# Reading an Edge: A Nanobody on the Ribosomal Protein eL20

## The two chains and the site

The target is the large ribosomal subunit protein eL20 from an archaeon, a component of the ribosome's large subunit; the chain shown may be one domain of it. The binder is a nanobody, a single antibody domain that reaches its target mainly through three loops, CDR1, CDR2 and CDR3. Both chains are numbered sequentially from their first residue.

Target sequence: MKAFEVSGQFIESHRKWQPFALEVAAADESAAKEKTLALMGSRHKVKRKNIQIVVVKSLRVEEVTDHAVRHMLEAKK

Starting binder sequence: QVQLQESGGGLVQAGGSLRLSCAASGSTRSFYWEGWYRQAPGKEREFVAAIARHGTTLYADSVKGRFTISRDNAKNTVYLQMNSLKPEDTAVYYCAVSLSSYSFHNYWGQGTQVTVSS

Predicted complex (target, then binder):
Amino acid sequence: MKAFEVSGQFIESHRKWQPFALEVAAADESAAKEKTLALMGSRHKVKRKNIQIVVVKSLRVEEVTDHAVRHMLEAKK
Amino acid sequence: QVQLQESGGGLVQAGGSLRLSCAASGSTRSFYWEGWYRQAPGKEREFVAAIARHGTTLYADSVKGRFTISRDNAKNTVYLQMNSLKPEDTAVYYCAVSLSSYSFHNYWGQGTQVTVSS
């Protein structure tokens, strides 16, 4: 289980794009992207077709600030 | 609560440079992204540049290669270095931040005018 920052842009219903950046815990970059798309869909109701992921950045554990992500990294044991 | 104060705008000749600053109070490093938007007369506000919490930068196509966003965490300040300015870059530039991915709150500054003359 690794930590990633996933960032990019998405389009809201008024055709304005917005930047986003999320921290996620996932096994690899592909899983990190899928988790991000799911989170954007469930929390902000943004359809996958309206999301562009631009960068997936690997994070060291000490760089992680999201409590849920840090908990997942610790709980993988 | 986050308060944002822009500075550094002004009048500059085409081809010139300006550096905008946005000082944030109330919260640092908790922002999911920090960035700049601009609004030209008669146009909708548009995205210019953003920097994510861990350093990734994003730019609008119209400014790529000319503008650089950076952050000084010690001063709680985000900078926009604008080089090779063109008359079409003339706009009010707004600083904006997002506090958390789960809320996507945006806080905005009052704006600073940038005018690029021919």

The structures and the changes in binding are all computed, by a model that judges predicted interfaces; none is measured.

The site on the target mixes greasy and charged surface. Phe10, Trp17, Pro19, Phe20, Ala21 and Leu22 offer apolar contact, while Glu5, Glu12, Glu23 and Glu63 supply negative charge, with Lys57 and His44 close by. In the starting nanobody, Trp33 of CDR1 and the framework residue Phe47 lie against target Pro19. CDR2 runs past Glu5, Val55 and Lys57, and CDR3 covers Leu22, Phe10 and His44. This starting design is the first reference.

## CDR2 beside Glu5 and Lys57

The first mutant carries p.His54Arg, in CDR2. It is predicted to weaken binding, so the reference stays. His54 of the binder packs among target Glu5, Lys57, Leu59 and Glu63, hydrogen-bonds to Glu23, and uses its backbone to bond with Glu5 and Lys57. The model finds no reliable placement for the arginine. A likely reason is that a long, flexible chain cannot replace the compact aromatic ring, even with acidic residues nearby.

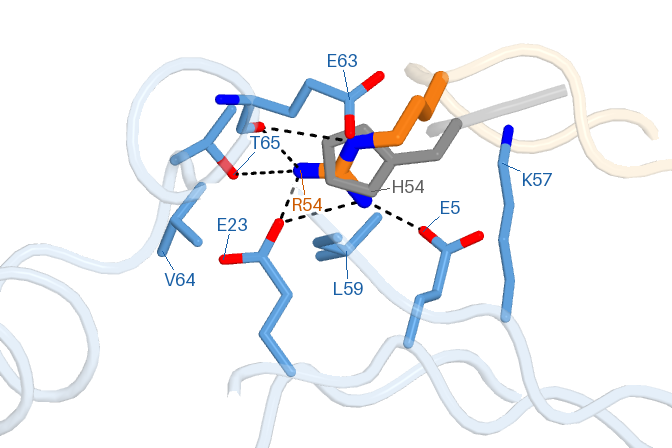
Close-up of p.His54Arg near target Glu5, Glu23, Lys57, Leu59 and Glu63, with the old side chain gray, the new one orange and the target's residues blue. These views use one predicted model apiece and draw its polar contacts as dashes; the text follows the consensus of the predictions, so the two can differ.

The next mutant tests the other long basic residue, p.His54Lys. Binding is again predicted to weaken, and the reference is kept. The same histidine contacts are at stake, and the lysine too has no dependable position. Like arginine, it brings positive charge but no ring, which may be why the acidic neighbors do not rescue it.

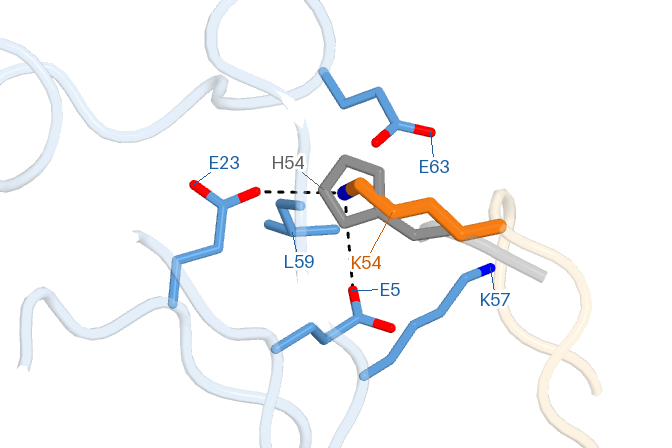
Close-up of p.His54Lys beside target Glu5, Glu23, Lys57, Leu59 and Glu63.

Two positions along CDR2, the edit is p.Thr56Leu. This mutant is predicted to weaken binding and is set aside. Thr56 is a small side chain resting on target Val55. Leucine might seem suited to that apolar neighbor, yet the model cannot place it confidently. Its extra bulk, without any polar group, probably fits poorly next to Glu5 and Ser7.

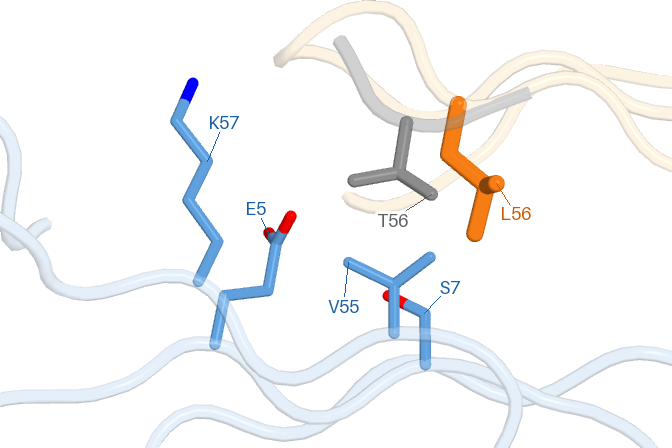
Close-up of p.Thr56Leu with target Glu5, Ser7, Val55 and Lys57.

## CDR1 and CDR3 around Leu22 and Asp66

One mutant joins two loops: p.Tyr32Leu + p.Ser101Asn. Predicted binding is essentially unchanged, and the reference stands. Tyr32, in CDR1, hydrogen-bonds to target Asp66; Leu32 loses that bond and only grazes Ala21 and Thr65. Ser101, in CDR3, rests on Leu22. Asn101 keeps that contact and adds hydrogen bonds to Asp66 and to the backbone of Glu23. Loss at one position may offset gain at the other, but the pair cannot be separated here.

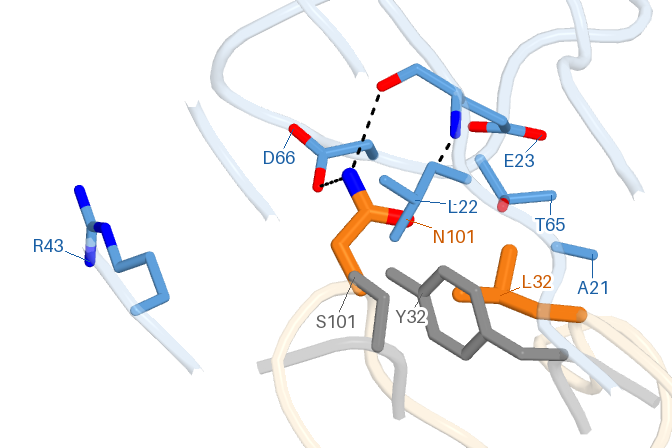
Close-up of p.Tyr32Leu + p.Ser101Asn around target Ala21, Leu22, Glu23, Thr65 and Asp66.

At the same CDR3 position, p.Ser101Ala removes the hydroxyl. The mutant is predicted to bind about as well as the reference, which is retained. Both serine and alanine pack against target Leu22, and the serine has no hydrogen bond to the target to lose. That is the probable reason so little changes.

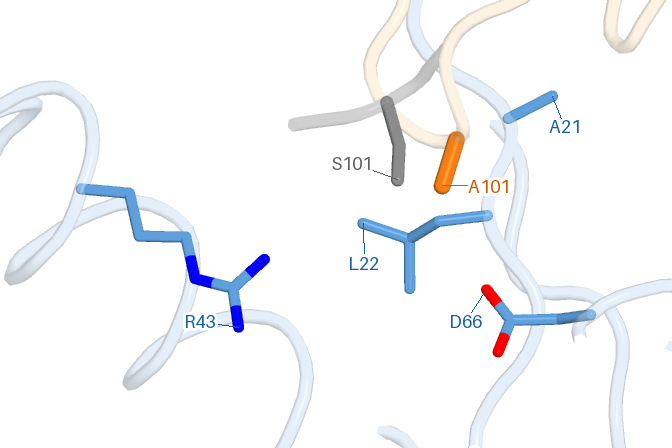
Close-up of p.Ser101Ala against target Leu22, with Ala21, Arg43 and Asp66 nearby.

## Charge and polarity along CDR2

The edit p.Arg53Met leaves predicted binding level with the reference, which does not move. Arg53 forms a salt bridge with target Glu23 and both hydrogen-bonds to and packs on Thr65. Met53 retains only the packing on Thr65. The lost polar contacts may have been worth little overall, since a charged group must give up water to make them.

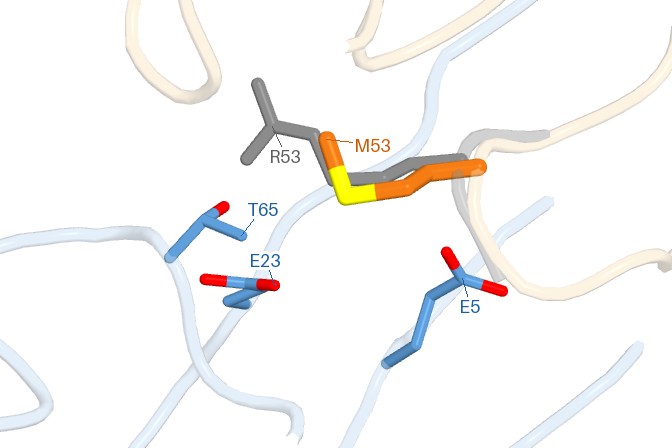
Close-up of p.Arg53Met with target Glu5, Glu23 and Thr65.

Another double mutant combines CDR2 and CDR3 edits, p.His54Lys + p.Ser101Asp. It is predicted to weaken binding and is not carried forward. His54 gives up its contacts with Glu5, Glu23, Lys57, Leu59 and Glu63, and Ser101 its contact with Leu22; neither replacement is placed with confidence. The lysine alone gives a similar result, so the aspartate's share remains unknown.

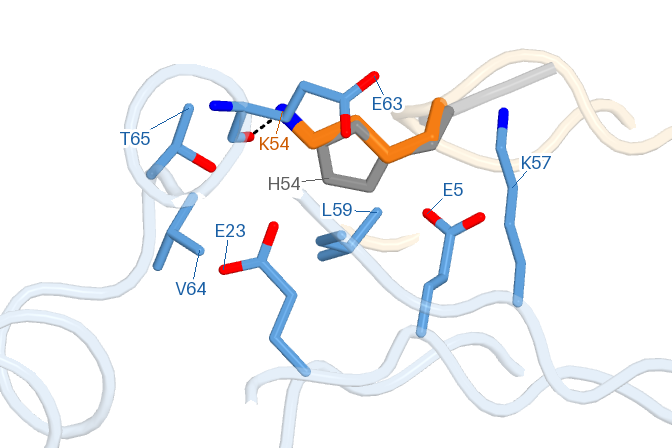
Close-up of p.His54Lys in the double mutant, near target Glu5, Glu23, Lys57, Leu59 and Glu63.

Position 56 returns with p.Thr56Asn. The mutant is predicted to bind no differently, and the reference remains. Thr56 touches only target Val55; Asn56 keeps that contact and adds hydrogen bonds to Glu5 and Ser7. New polar contacts can be cancelled by the cost of stripping water from the groups involved, which may be the case here.

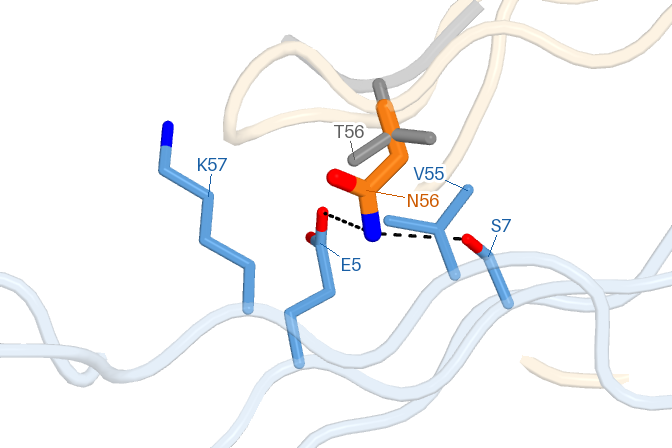
Close-up of p.Thr56Asn beside target Glu5, Ser7, Val55 and Lys57.

In CDR1, p.Tyr32Phe removes only a hydroxyl. Predicted binding holds steady, with no change of reference. The hydrogen bond from Tyr32 to target Asp66 disappears, and Phe32 merely skims Ala21 and Thr65, while framework Tyr37 gains packing on Gln18. The bond to Asp66 therefore seems to add little, perhaps because it competes with water.

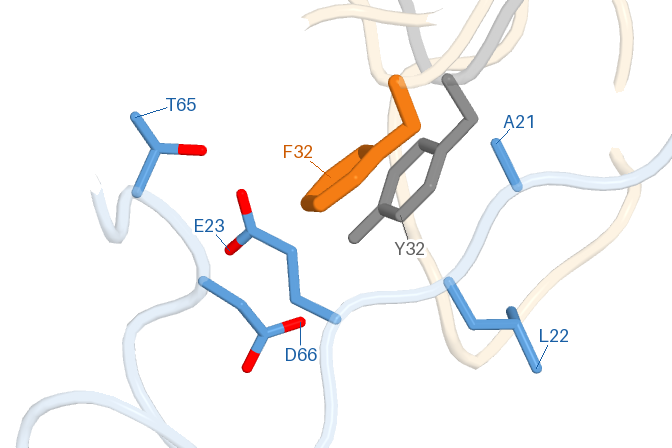
Close-up of p.Tyr32Phe near target Ala21, Leu22, Glu23, Thr65 and Asp66.

## CDR3 between Ala21 and Glu12

The next mutant changes CDR3 twice, p.Ser101Pro + p.Phe104Tyr. It is predicted to strengthen binding by a large margin and becomes the new reference. Pro101 still packs on target Leu22 and gains a backbone-to-backbone hydrogen bond with Ala21. Phe104 had packed on Phe10 and His44; Tyr104 instead packs on Glu12 and hydrogen-bonds to it. Elsewhere, Tyr37 now packs on Gln18, Phe47 on Gln9 and Leu58 on Ser7. Tyrosine's hydroxyl gives the ring a polar group to offer Glu12, a plausible part of the gain, but the two edits are not tested apart.

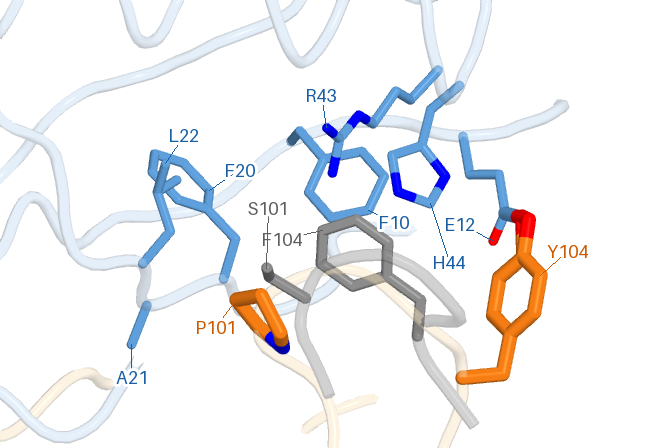
Close-up of p.Ser101Pro + p.Phe104Tyr with target Phe10, Glu12, Ala21, Leu22 and His44.

## CDR2 against the new reference

On this new background, p.His54Lys is tried again. Now it is predicted to weaken binding strongly, and the reference holds. His54 still packs on target Glu5, Lys57, Leu59 and Glu63 and bonds to Glu23, though its backbone now bonds only to Lys57. Once more the lysine has no trustworthy placement. Loss of the aromatic ring remains the simplest explanation.

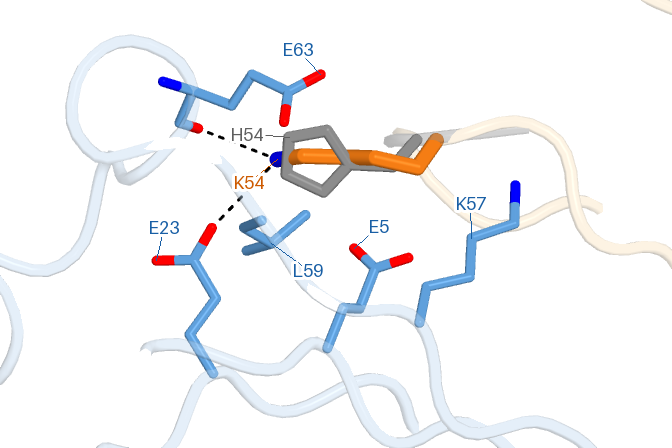
Close-up of p.His54Lys on the new reference, with target Glu5, Glu23, Lys57, Leu59 and Glu63.

A paired CDR2 mutant, p.Thr56Val + p.Leu58Ile, is predicted to leave binding where it was, and so is not adopted. Val56 keeps Thr56's contact with target Val55 and adds Lys57. Ile58 keeps Ser7 and Gly8 but loses the Val54 contact that Leu58 makes. Tyr32 also loses its bond to Asp66, and Phe47 its packing on Gln9. Both edits exchange side chains of similar size, which may explain the small net effect.

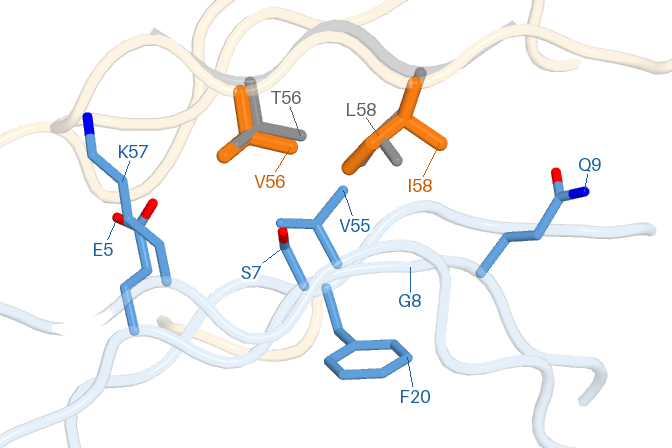
Close-up of p.Thr56Val + p.Leu58Ile against target Ser7, Gly8, Val55 and Lys57.

Still in CDR2, the edit p.Ala52Ile is predicted to weaken binding, and the reference is unchanged. Ala52 scarcely reaches target Glu5 and Ala21. Ile52 packs on both and on Ser7, yet Tyr32 loses its bond to Asp66 and Tyr37 its contacts with Gln18. More contact is not a gain here, possibly because an apolar chain has no polar group to offer Glu5.

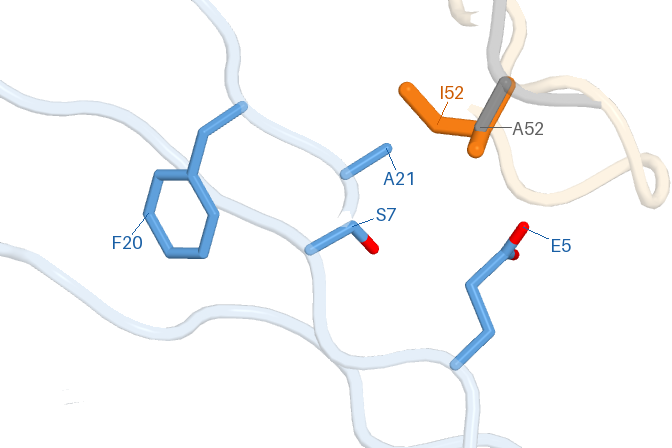
Close-up of p.Ala52Ile with target Glu5, Ser7, Phe20 and Ala21.

The mutant p.Thr56Arg is predicted to weaken binding strongly, and it is dropped. In place of threonine's modest contact with target Val55 comes a long, charged side chain that the model cannot settle. Size is the likely obstacle, as even nearby Glu5 does not compensate.

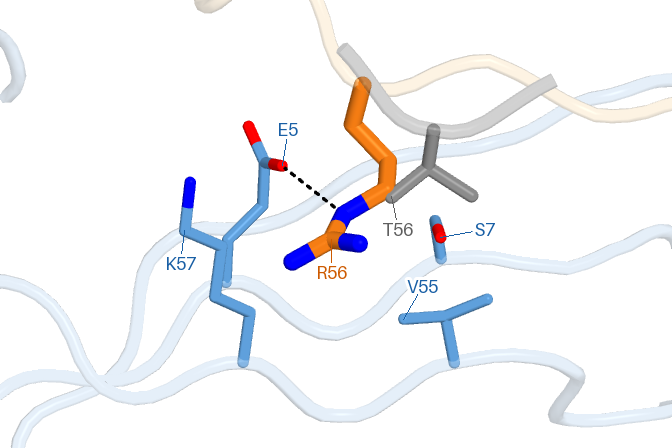
Close-up of p.Thr56Arg near target Glu5, Ser7, Val55 and Lys57.

## The CDR3 ring over Leu22 and His44

In CDR3, p.Tyr102Trp enlarges an aromatic side chain. It is predicted to weaken binding, leaving the reference in place. Tyr102 packs on target Leu22 and His44; Trp102 spreads further, onto Leu39, Met40 and Arg43 as well. Tyr32 loses its bond to Asp66, a loss that looked harmless in the starting design. The contacts do not explain the result, though the bulkier ring may disturb its surroundings.

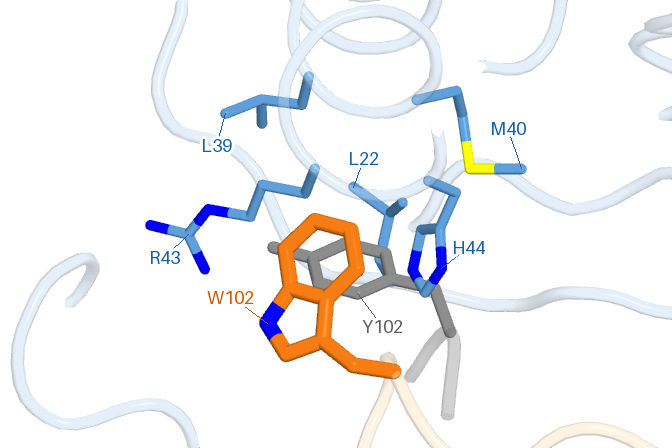
Close-up of p.Tyr102Trp over target Leu22, Leu39, Met40, Arg43 and His44.

## Small polar side chains facing Glu5

At position 52 of CDR2, the edit p.Ala52Thr is predicted to strengthen binding, and this mutant becomes the reference. Where Ala52 hardly meets the target, Thr52 packs on target Glu5 and Ala21 and hydrogen-bonds to Glu5. Thr56 gains a bond to Glu5 as well. In exchange, Tyr32 loses its bond to Asp66, Ala50 its packing on Pro19 and His54 its packing on Lys57. A small side chain with a hydroxyl plausibly suits the acidic Glu5 better than a purely apolar one.

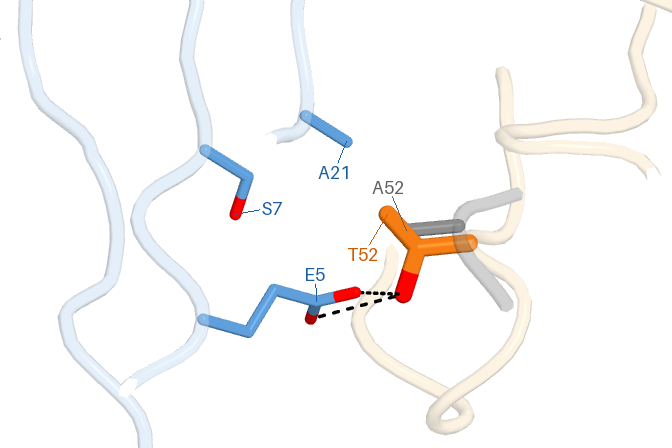
Close-up of p.Ala52Thr beside target Glu5, Ser7 and Ala21.

Against that reference, p.Thr56Ser removes one methyl group. The mutant is predicted to strengthen binding and is carried forward. Ser56 makes the same contacts as Thr56, a hydrogen bond to target Glu5 and packing on Val55, so the listed contacts do not account for the gain. The smaller side chain may simply fit more easily.

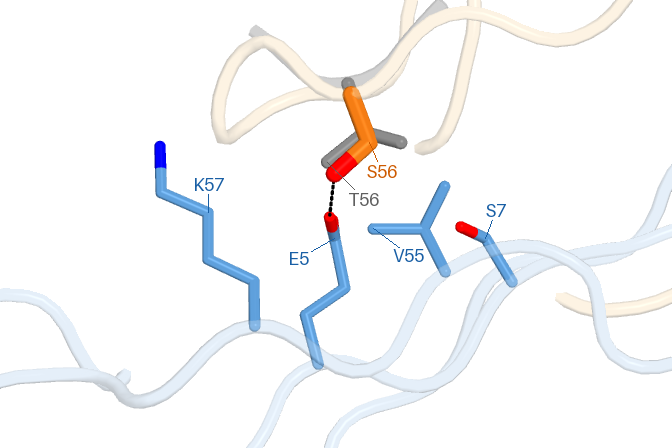
Close-up of p.Thr56Ser with target Glu5, Ser7, Val55 and Lys57.

## What the site asks of a binder

The p.Thr56Ser mutant is the best design overall. It also carries p.Ala52Thr, p.Ser101Pro and p.Phe104Tyr, and is predicted to bind far more strongly than the starting nanobody.

Final binder sequence: QVQLQESGGGLVQAGGSLRLSCAASGSTRSFYWEGWYRQAPGKEREFVAAITRHGSTLYADSVKGRFTISRDNAKNTVYLQMNSLKPEDTAVYYCAVSLSPYSYHNYWGQGTQVTVSS

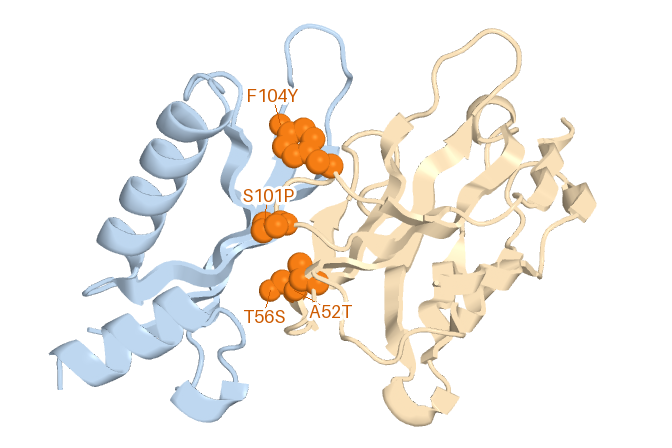
The whole final complex, with the target pale blue, the binder pale orange and the side chains that differ from the start shown as orange spheres.

The predictions favor a binder that keeps histidine at 54, where its ring sits among target Glu5, Lys57, Leu59 and Glu63 and it bonds to Glu23. Lysine and arginine do worse there, so nearby acids alone are no reason to add a long basic chain.

Facing Glu5, they favor small hydroxyl side chains: threonine rather than alanine or isoleucine at 52, and serine at 56. Position 56 tolerates asparagine, and valine when paired with isoleucine at 58, but leucine and especially arginine are best avoided.

In CDR3, proline at 101 with tyrosine at 104 is favored as a pair, reaching Ala21, Leu22 and Glu12; which matters more is unresolved. Tyrosine at 102 is preferred to tryptophan. Trp33 and Phe47, both on Pro19, complete the apolar part of the final interface, though neither is varied.

Polar contacts at the edge count for less. In the starting design, Tyr32's bond to Asp66 and Arg53's salt bridge with Glu23 can each be lost without a predicted penalty. The broader lesson is that a side chain's fit and chemistry matter more here than the number of residues it touches.